Researcher: The target is a DNA helicase DnaB-like N-terminal domain-containing protein from unclassified Acidobacteriota.

Target sequence: MPTREEILATEAKVLQAMCAGTPEGTVWDQGMLLLGAYPFQDVIHQLIFDTLQEINTDLPAVIRQQLAARLTRKGFPAVDTEKFLAASVLAGEEAVALMKKLREWSRGEVRPDATVR

Starting minibinder: MSSEENFYKFLYGLFSNIPFFEKEYKKKGKSIDDVLYELADALLEELDIDPEEFEDIDLDDEEEQEKLIKKYGKAYQKVIIDFYEKLRSD

Modelled complex:
Amino acid sequence: MPTREEILATEAKVLQAMCAGTPEGTVWDQGMLLLGAYPFQDVIHQLIFDTLQEINTDLPAVIRQQLAARLTRKGFPAVDTEKFLAASVLAGEEAVALMKKLREWSRGEVRPDATVR
Amino acid sequence: MSSEENFYKFLYGLFSNIPFFEKEYKKKGKSIDDVLYELADALLEELDIDPEEFEDIDLDDEEEQEKLIKKYGKAYQKVIIDFYEKLRSD
């Protein structure tokens, strides 16, 4: 079972890979596909993902140009975007594997039948 | 009327387009108006906001909105994040 700290660190690595790309290229499309319904545990992480969705491009130069400005317009002027815009060292396959882990972990935190109300 | 109404419209413009906010307050059976009243109260309490700053502002101008957000900076962001986390945990 992952700790909250492990989950948050994994969320950050995946977002960094989506923002800056990997050495093999962008994983933005894979991130949108795999994490579109994933409930990010950190509020800032959720904001970044939603903003990437709105920018709607996999080009790191455009993401770098727009991310902080869009977050500011949403009411979040003090997000440390540089840590997500820094070059990712993950291989593309590693980034996708982490995205799948996040999805897996969220299923383990939410009971499949959801019968308790 | 003019300054208080513009402050409310300012908040409405910021938060009406954040889908995860909507998801959370709807889970609690709240309307956006309920949430904005509570948020406005939290902002006025925690920040030294002069409502008259909003009297003559053009709220359709994104640059004017951005100026106001930046003026209050990190403190504004902290209040909003704390408000969201409280909403989530309720």

Modeller: All structures and effects on binding discussed here are computed predictions, not measurements.

Researcher: What happens with I18->A in a binder loop and E62->M in helix 5?

Modeller: Predicted binding is weaker, so the starting design remains the baseline. Binder E62 forms a salt bridge with target R73, while I18 only grazes target K74 and F76. The candidate cannot be placed reliably. Methionine lacks the charge for that bridge, a plausible cost, though shortening I18 may also matter.

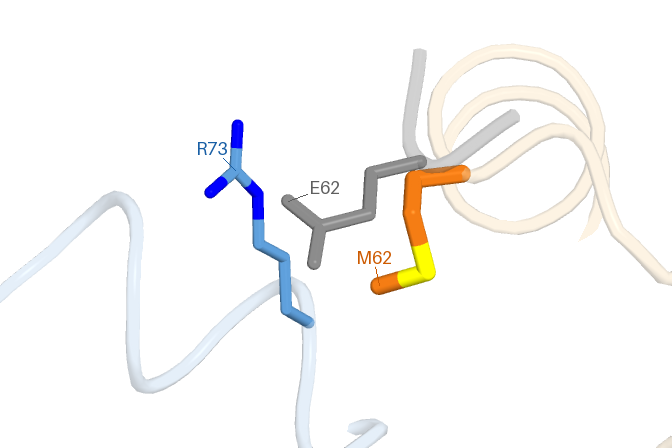
E62->M beside target R73, with the old side chain in gray, the new one in orange and target residues in blue. Here and below, any dashes link polar atoms that lie close in one sampled model; the text counts only contacts that most of the models share.

Researcher: How about Q77->M and Y84->I, both in helix 6?

Modeller: Computed binding is essentially unchanged, and neither is kept. Methionine gives up Q77's hydrogen bond to the target A78 backbone, but still lies against target F76 and A78 and reaches V79. Isoleucine, like tyrosine, touches target V43. Added nonpolar contact may offset the missing bond.

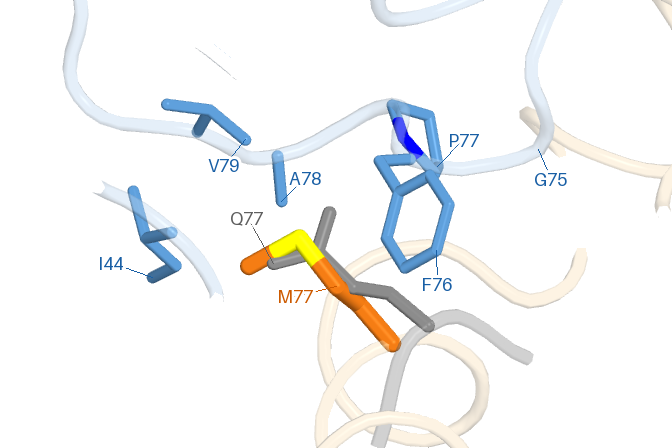
Q77->M with target I44 and the stretch from G75 to V79.

Researcher: And F20->Y in helix 2 with K74->M in helix 6?

Modeller: The pair underperforms in silico and is dropped. In the baseline, F20 rests on target V43, Q46 and L47, and binder K74 on target A78. The mutations add a hydroxyl and remove a charge, but without a dependable new structure the cause is unclear.

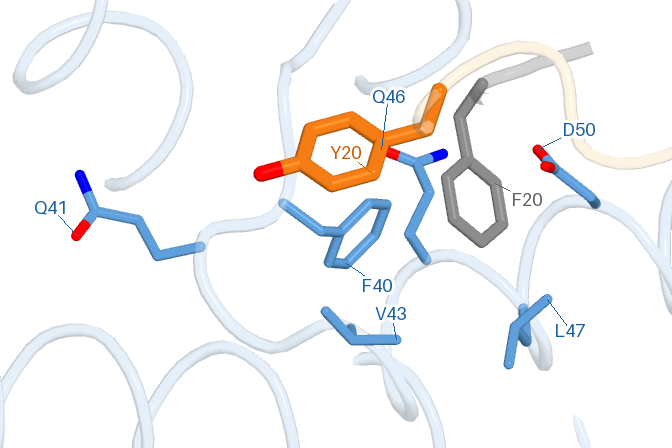
F20->Y near target V43, Q46, L47 and D50.

Researcher: What do K74->I and R88->M do in helix 6?

Modeller: Computed binding goes down, so the baseline stands. Isoleucine keeps the contact with target A78. Methionine cannot reproduce R88's hydrogen bond to the target Q41 backbone and only skims that region, while binder E85 loses target V43. The lost bond is a plausible cause, though it is not isolated.

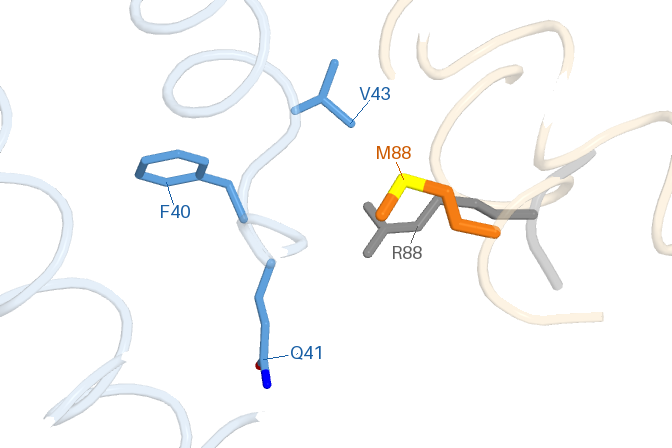
R88->M beside target F40, Q41 and V43.

Researcher: What about E62->K with Y84->Q?

Modeller: Predicted binding is much weaker, and both are discarded. No reliable arrangement emerges, but lysine would put a positive charge where E62 pairs with the positive target R73. Glutamine would also replace the ring lying on target V43 with a polar group less suited to valine.

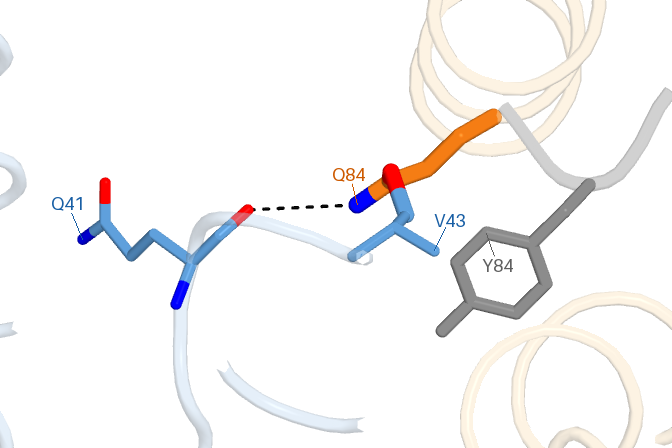
Y84->Q beside target Q41 and V43.

Researcher: How does Q77->A fare alone?

Modeller: It is predicted to destabilize the complex greatly and is not kept. Its placement is uncertain, but alanine has no amide to bond with the target A78 backbone and little reach toward target F76. Since methionine is tolerated here alongside Y84->I, filling the space may matter more than the hydrogen bond itself.

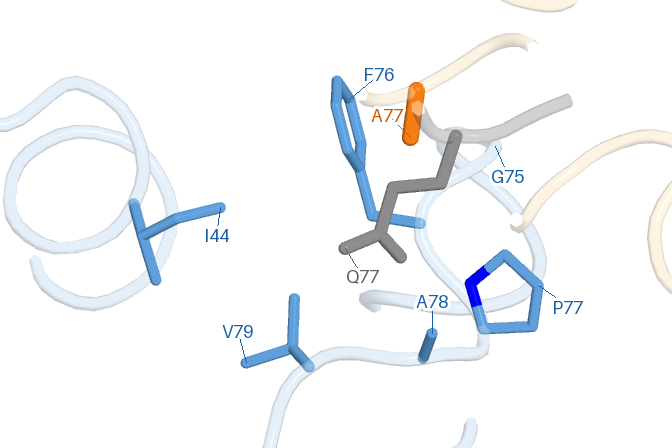
Q77->A with target I44, F76, A78 and V79.

Researcher: What about L14->Q in helix 1 with P19->S in helix 2?

Modeller: Predicted binding is stronger, and this candidate becomes the baseline. Where leucine only brushes the target, Q14 settles against target K74. S19 lightly touches target D50, whereas proline has no steady partner. Binder I18 also closes onto target K74, E66 gains a salt bridge with target R73, and I80 reaches target G75. Polar side chains may suit this charged surface, and removing proline may free the backbone, but neither mutation can be credited alone.

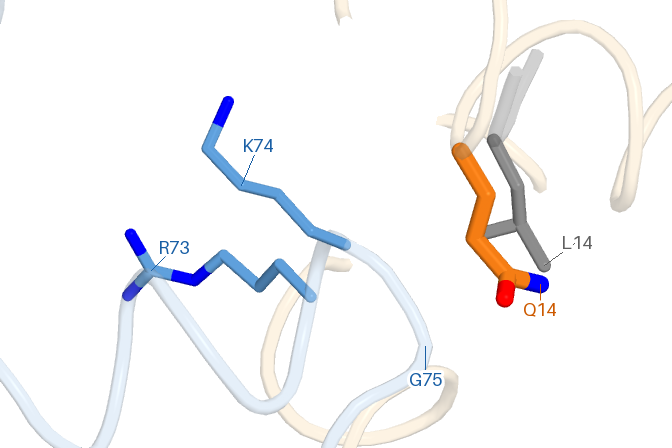
L14->Q beside target R73, K74 and G75.

Researcher: What does N17->L do in the binder loop?

Modeller: Computed binding falls sharply, so asparagine stays. N17 sits at the fringe of target E54 and K74, and the leucine candidate has no trustworthy placement. A polar amide may suit those charged neighbours or the loop's shape better, though such faint contacts explain little.

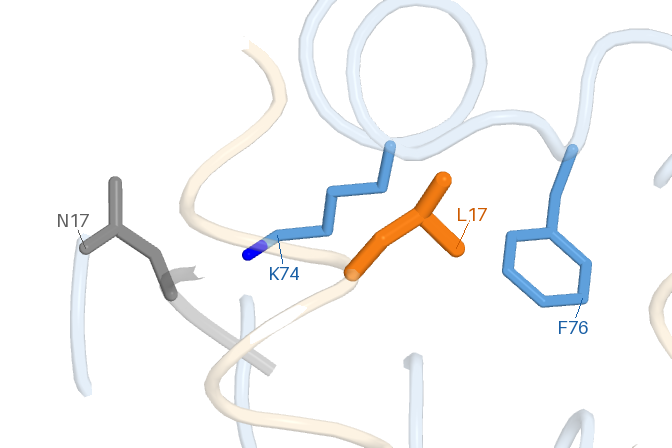
N17->L laid onto the baseline's pose, with target K74 and F76.

Researcher: And F20->L with E66->M in helix 5?

Modeller: This candidate underperforms by a wide margin in silico and is set aside. Leucine retains target Q46 but loses the ring's contacts with target V43 and L47. Methionine still touches target T72 and R73, but loses target A69 and the salt bridge. Binder I80 also leaves target G75. Both lost coverage and lost charge pairing could contribute.

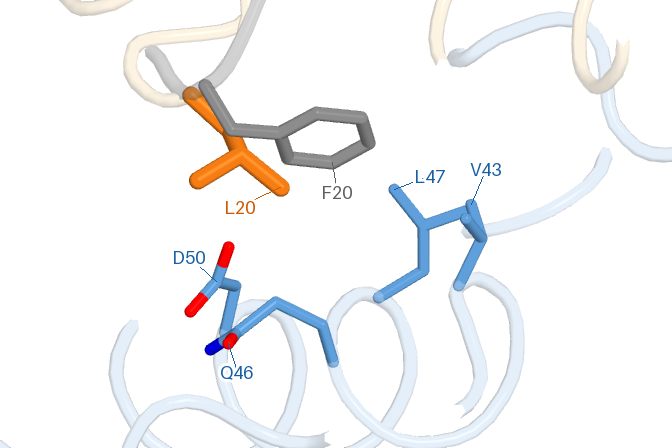
F20->L with target V43, Q46, L47 and D50.

Researcher: What happens with the binder mutation K74->E?

Modeller: Computed binding goes up, and E74 joins the baseline. Glutamate touches target A78 just as lysine does, and binder Q14 gains contact with target G75. Reversing the charge might improve the wider electrostatics, but the local contacts do not explain the gain.

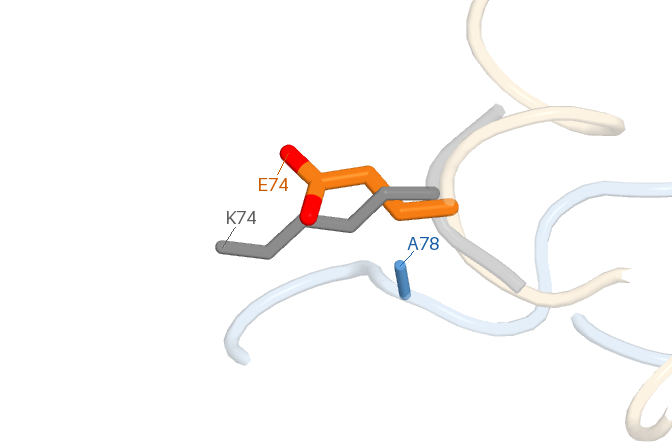
Binder K74->E beside target A78.

Researcher: How about E62->Q and E66->Q together?

Modeller: Predicted binding is far weaker, so both glutamates stay. Each forms a salt bridge with target R73 in the baseline, while the candidate has no well-defined binding position. Glutamine keeps nearly the same shape without the charge, which suggests that negative charge matters at one or both sites.

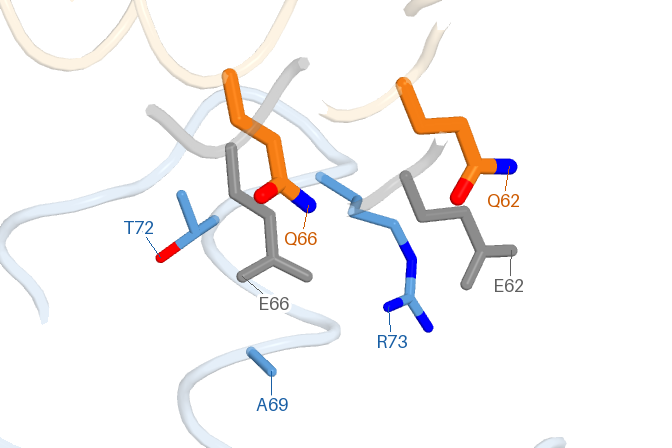
E66->Q and E62->Q with target A69, T72 and R73.

Researcher: And I80->V in helix 6?

Modeller: It is predicted to destabilize the complex and is not carried forward. Isoleucine spans target G75 and F76, whereas valine, one carbon smaller, reaches only F76. Glycine leaves the target backbone exposed, and the longer side chain probably covers it better.

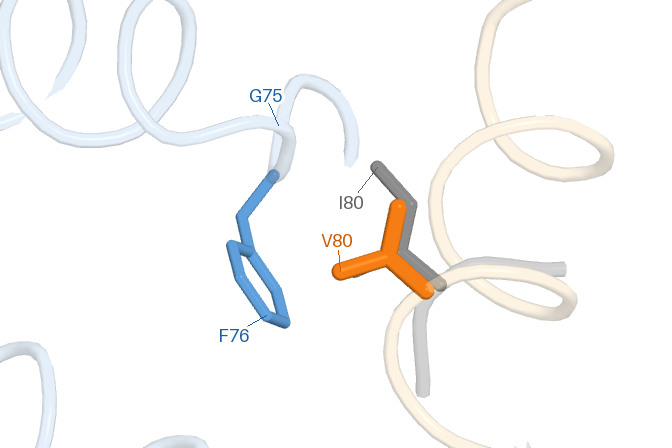
I80->V beside target G75 and F76.

Researcher: What does F20->S do together with I80->K?

Modeller: Computed binding drops steeply, leaving the baseline unchanged. The new contacts cannot be assigned with confidence. Serine removes the ring lying on target V43, Q46 and L47, and lysine brings a charge to the nonpolar contact with target G75 and F76. Either could be costly.

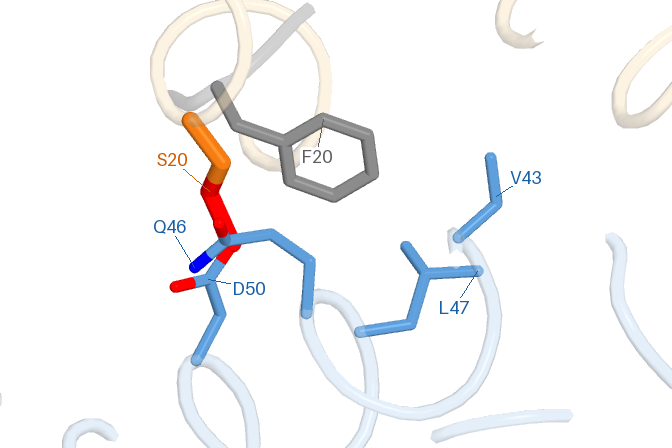
F20->S with target V43, Q46, L47 and D50.

Researcher: And F20->S together with L47->V in binder helix 3?

Modeller: This pair outperforms the baseline in silico, and both mutations are kept. Serine gives up target V43 and L47, retains Q46 and forms a hydrogen bond with target D50. Binder I18 and Y84 now cover target L47, perhaps compensating for the ring. Binder position 47 has no steady target contact before or after, so any contribution is presumably indirect. The credit cannot be divided, but the result points to I80->K as the previous candidate's likely problem.

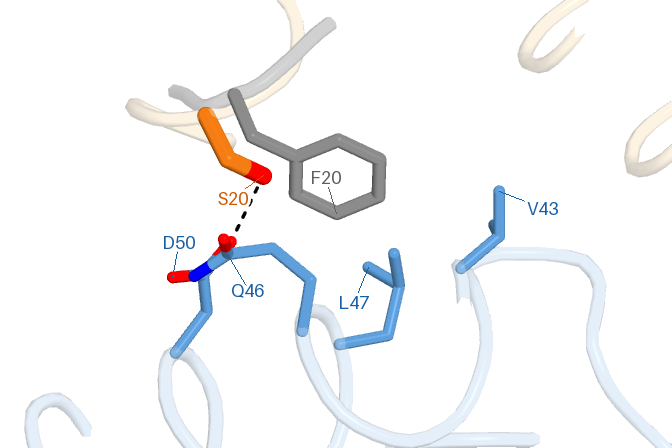
F20->S amid target V43, Q46, L47 and D50.

Researcher: How do E62->T and E66->D fare?

Modeller: Predicted binding is weaker, and neither is adopted. Threonine replaces a salt bridge to target R73 with a hydrogen bond. Aspartate keeps the other bridge and touches target T72, but no longer lies against A69 or R73. The glutamates' length may therefore matter alongside their charge.

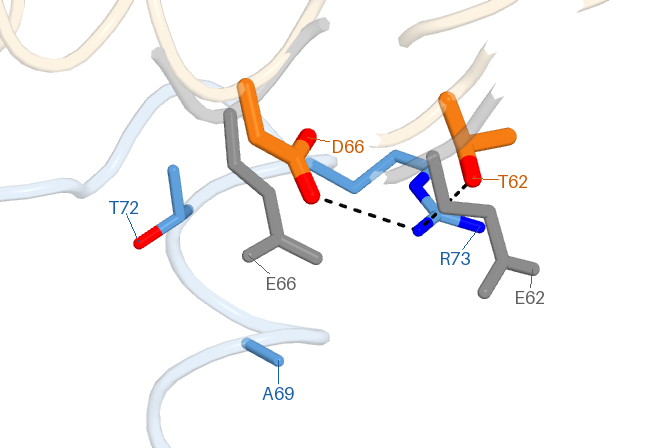
E66->D and E62->T with target A69, T72 and R73.

Researcher: What about E4->K in helix 1 with N17->L?

Modeller: Computed binding goes down, so the baseline holds. Neither residue at position 4 steadily contacts the target. Asparagine only grazes target E54, while L17 leans on target R73 and makes a backbone hydrogen bond to target K74. However, Q14 loses its bond to the target K74 backbone, and Y84 loses target L47. Leucine's new contacts may come at the expense of better ones, although E4->K could also contribute.

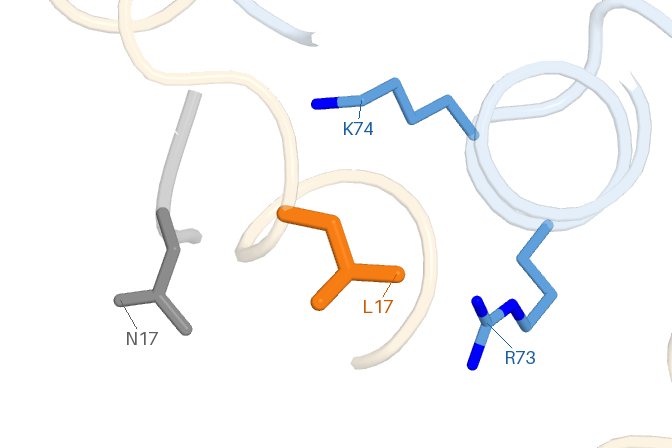
N17->L beside target R73 and K74.

Researcher: And Q14->E with I18->V?

Modeller: They are predicted to destabilize the complex severely, and both are dropped. In the baseline, Q14 bonds to the target K74 backbone, and I18 touches target L47 and K74. The candidate's placement is unresolved. Charged glutamate cannot donate a hydrogen bond as glutamine's amide can, and valine has less reach, so either may be responsible.

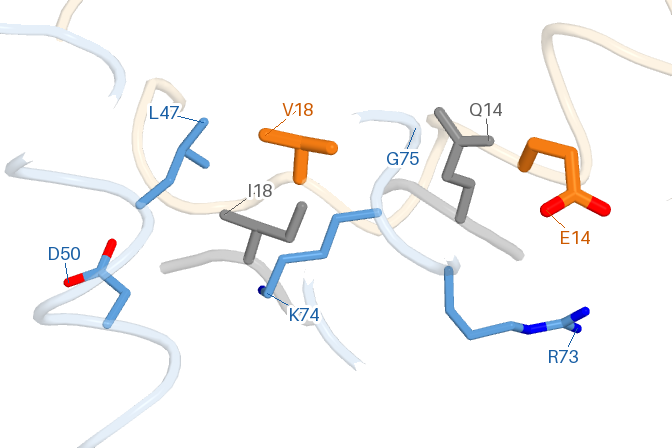
Q14->E and I18->V with target L47, D50, R73, K74 and G75.

Researcher: Which design comes out best overall?

Modeller: The binder carrying L14->Q, P19->S, F20->S, L47->V and K74->E, whose predicted binding is much stronger than the starting design's.

Its sequence: MSSEENFYKFLYGQFSNISSFEKEYKKKGKSIDDVLYELADALLEEVDIDPEEFEDIDLDDEEEQEKLIKKYGEAYQKVIIDFYEKLRSD

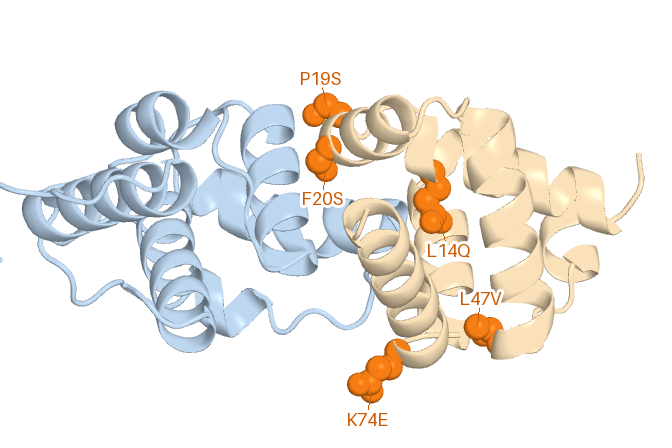
The whole final complex, with the target in pale blue, the binder in pale orange and side chains that differ from the start as orange spheres.

Researcher: What does this target want from a binder?

Modeller: The predictions favor long, acidic side chains at binder positions 62 and 66, paired with target R73. Along the target loop from G75 to A78, they favor side chains with enough reach: isoleucine at 80 and glutamine, or possibly methionine, at 77. Binder I81 and Y84 cover the nonpolar patch of target V43, I44 and L47, while R88 donates hydrogen bonds to the nearby target backbone. At binder position 74, glutamate is preferred to lysine.

Around target K74, the favored combination is a hydrogen-bond donor at binder 14, asparagine at 17 and isoleucine at 18. Serine at 20 can reach target D50, though its predicted benefit appears only alongside binder L47->V. The predictions argue against neutralizing or reversing the acidic pair, shortening 77 or 80, and putting leucine at 17. Less directly, they also disfavor a charge at 14 or 80.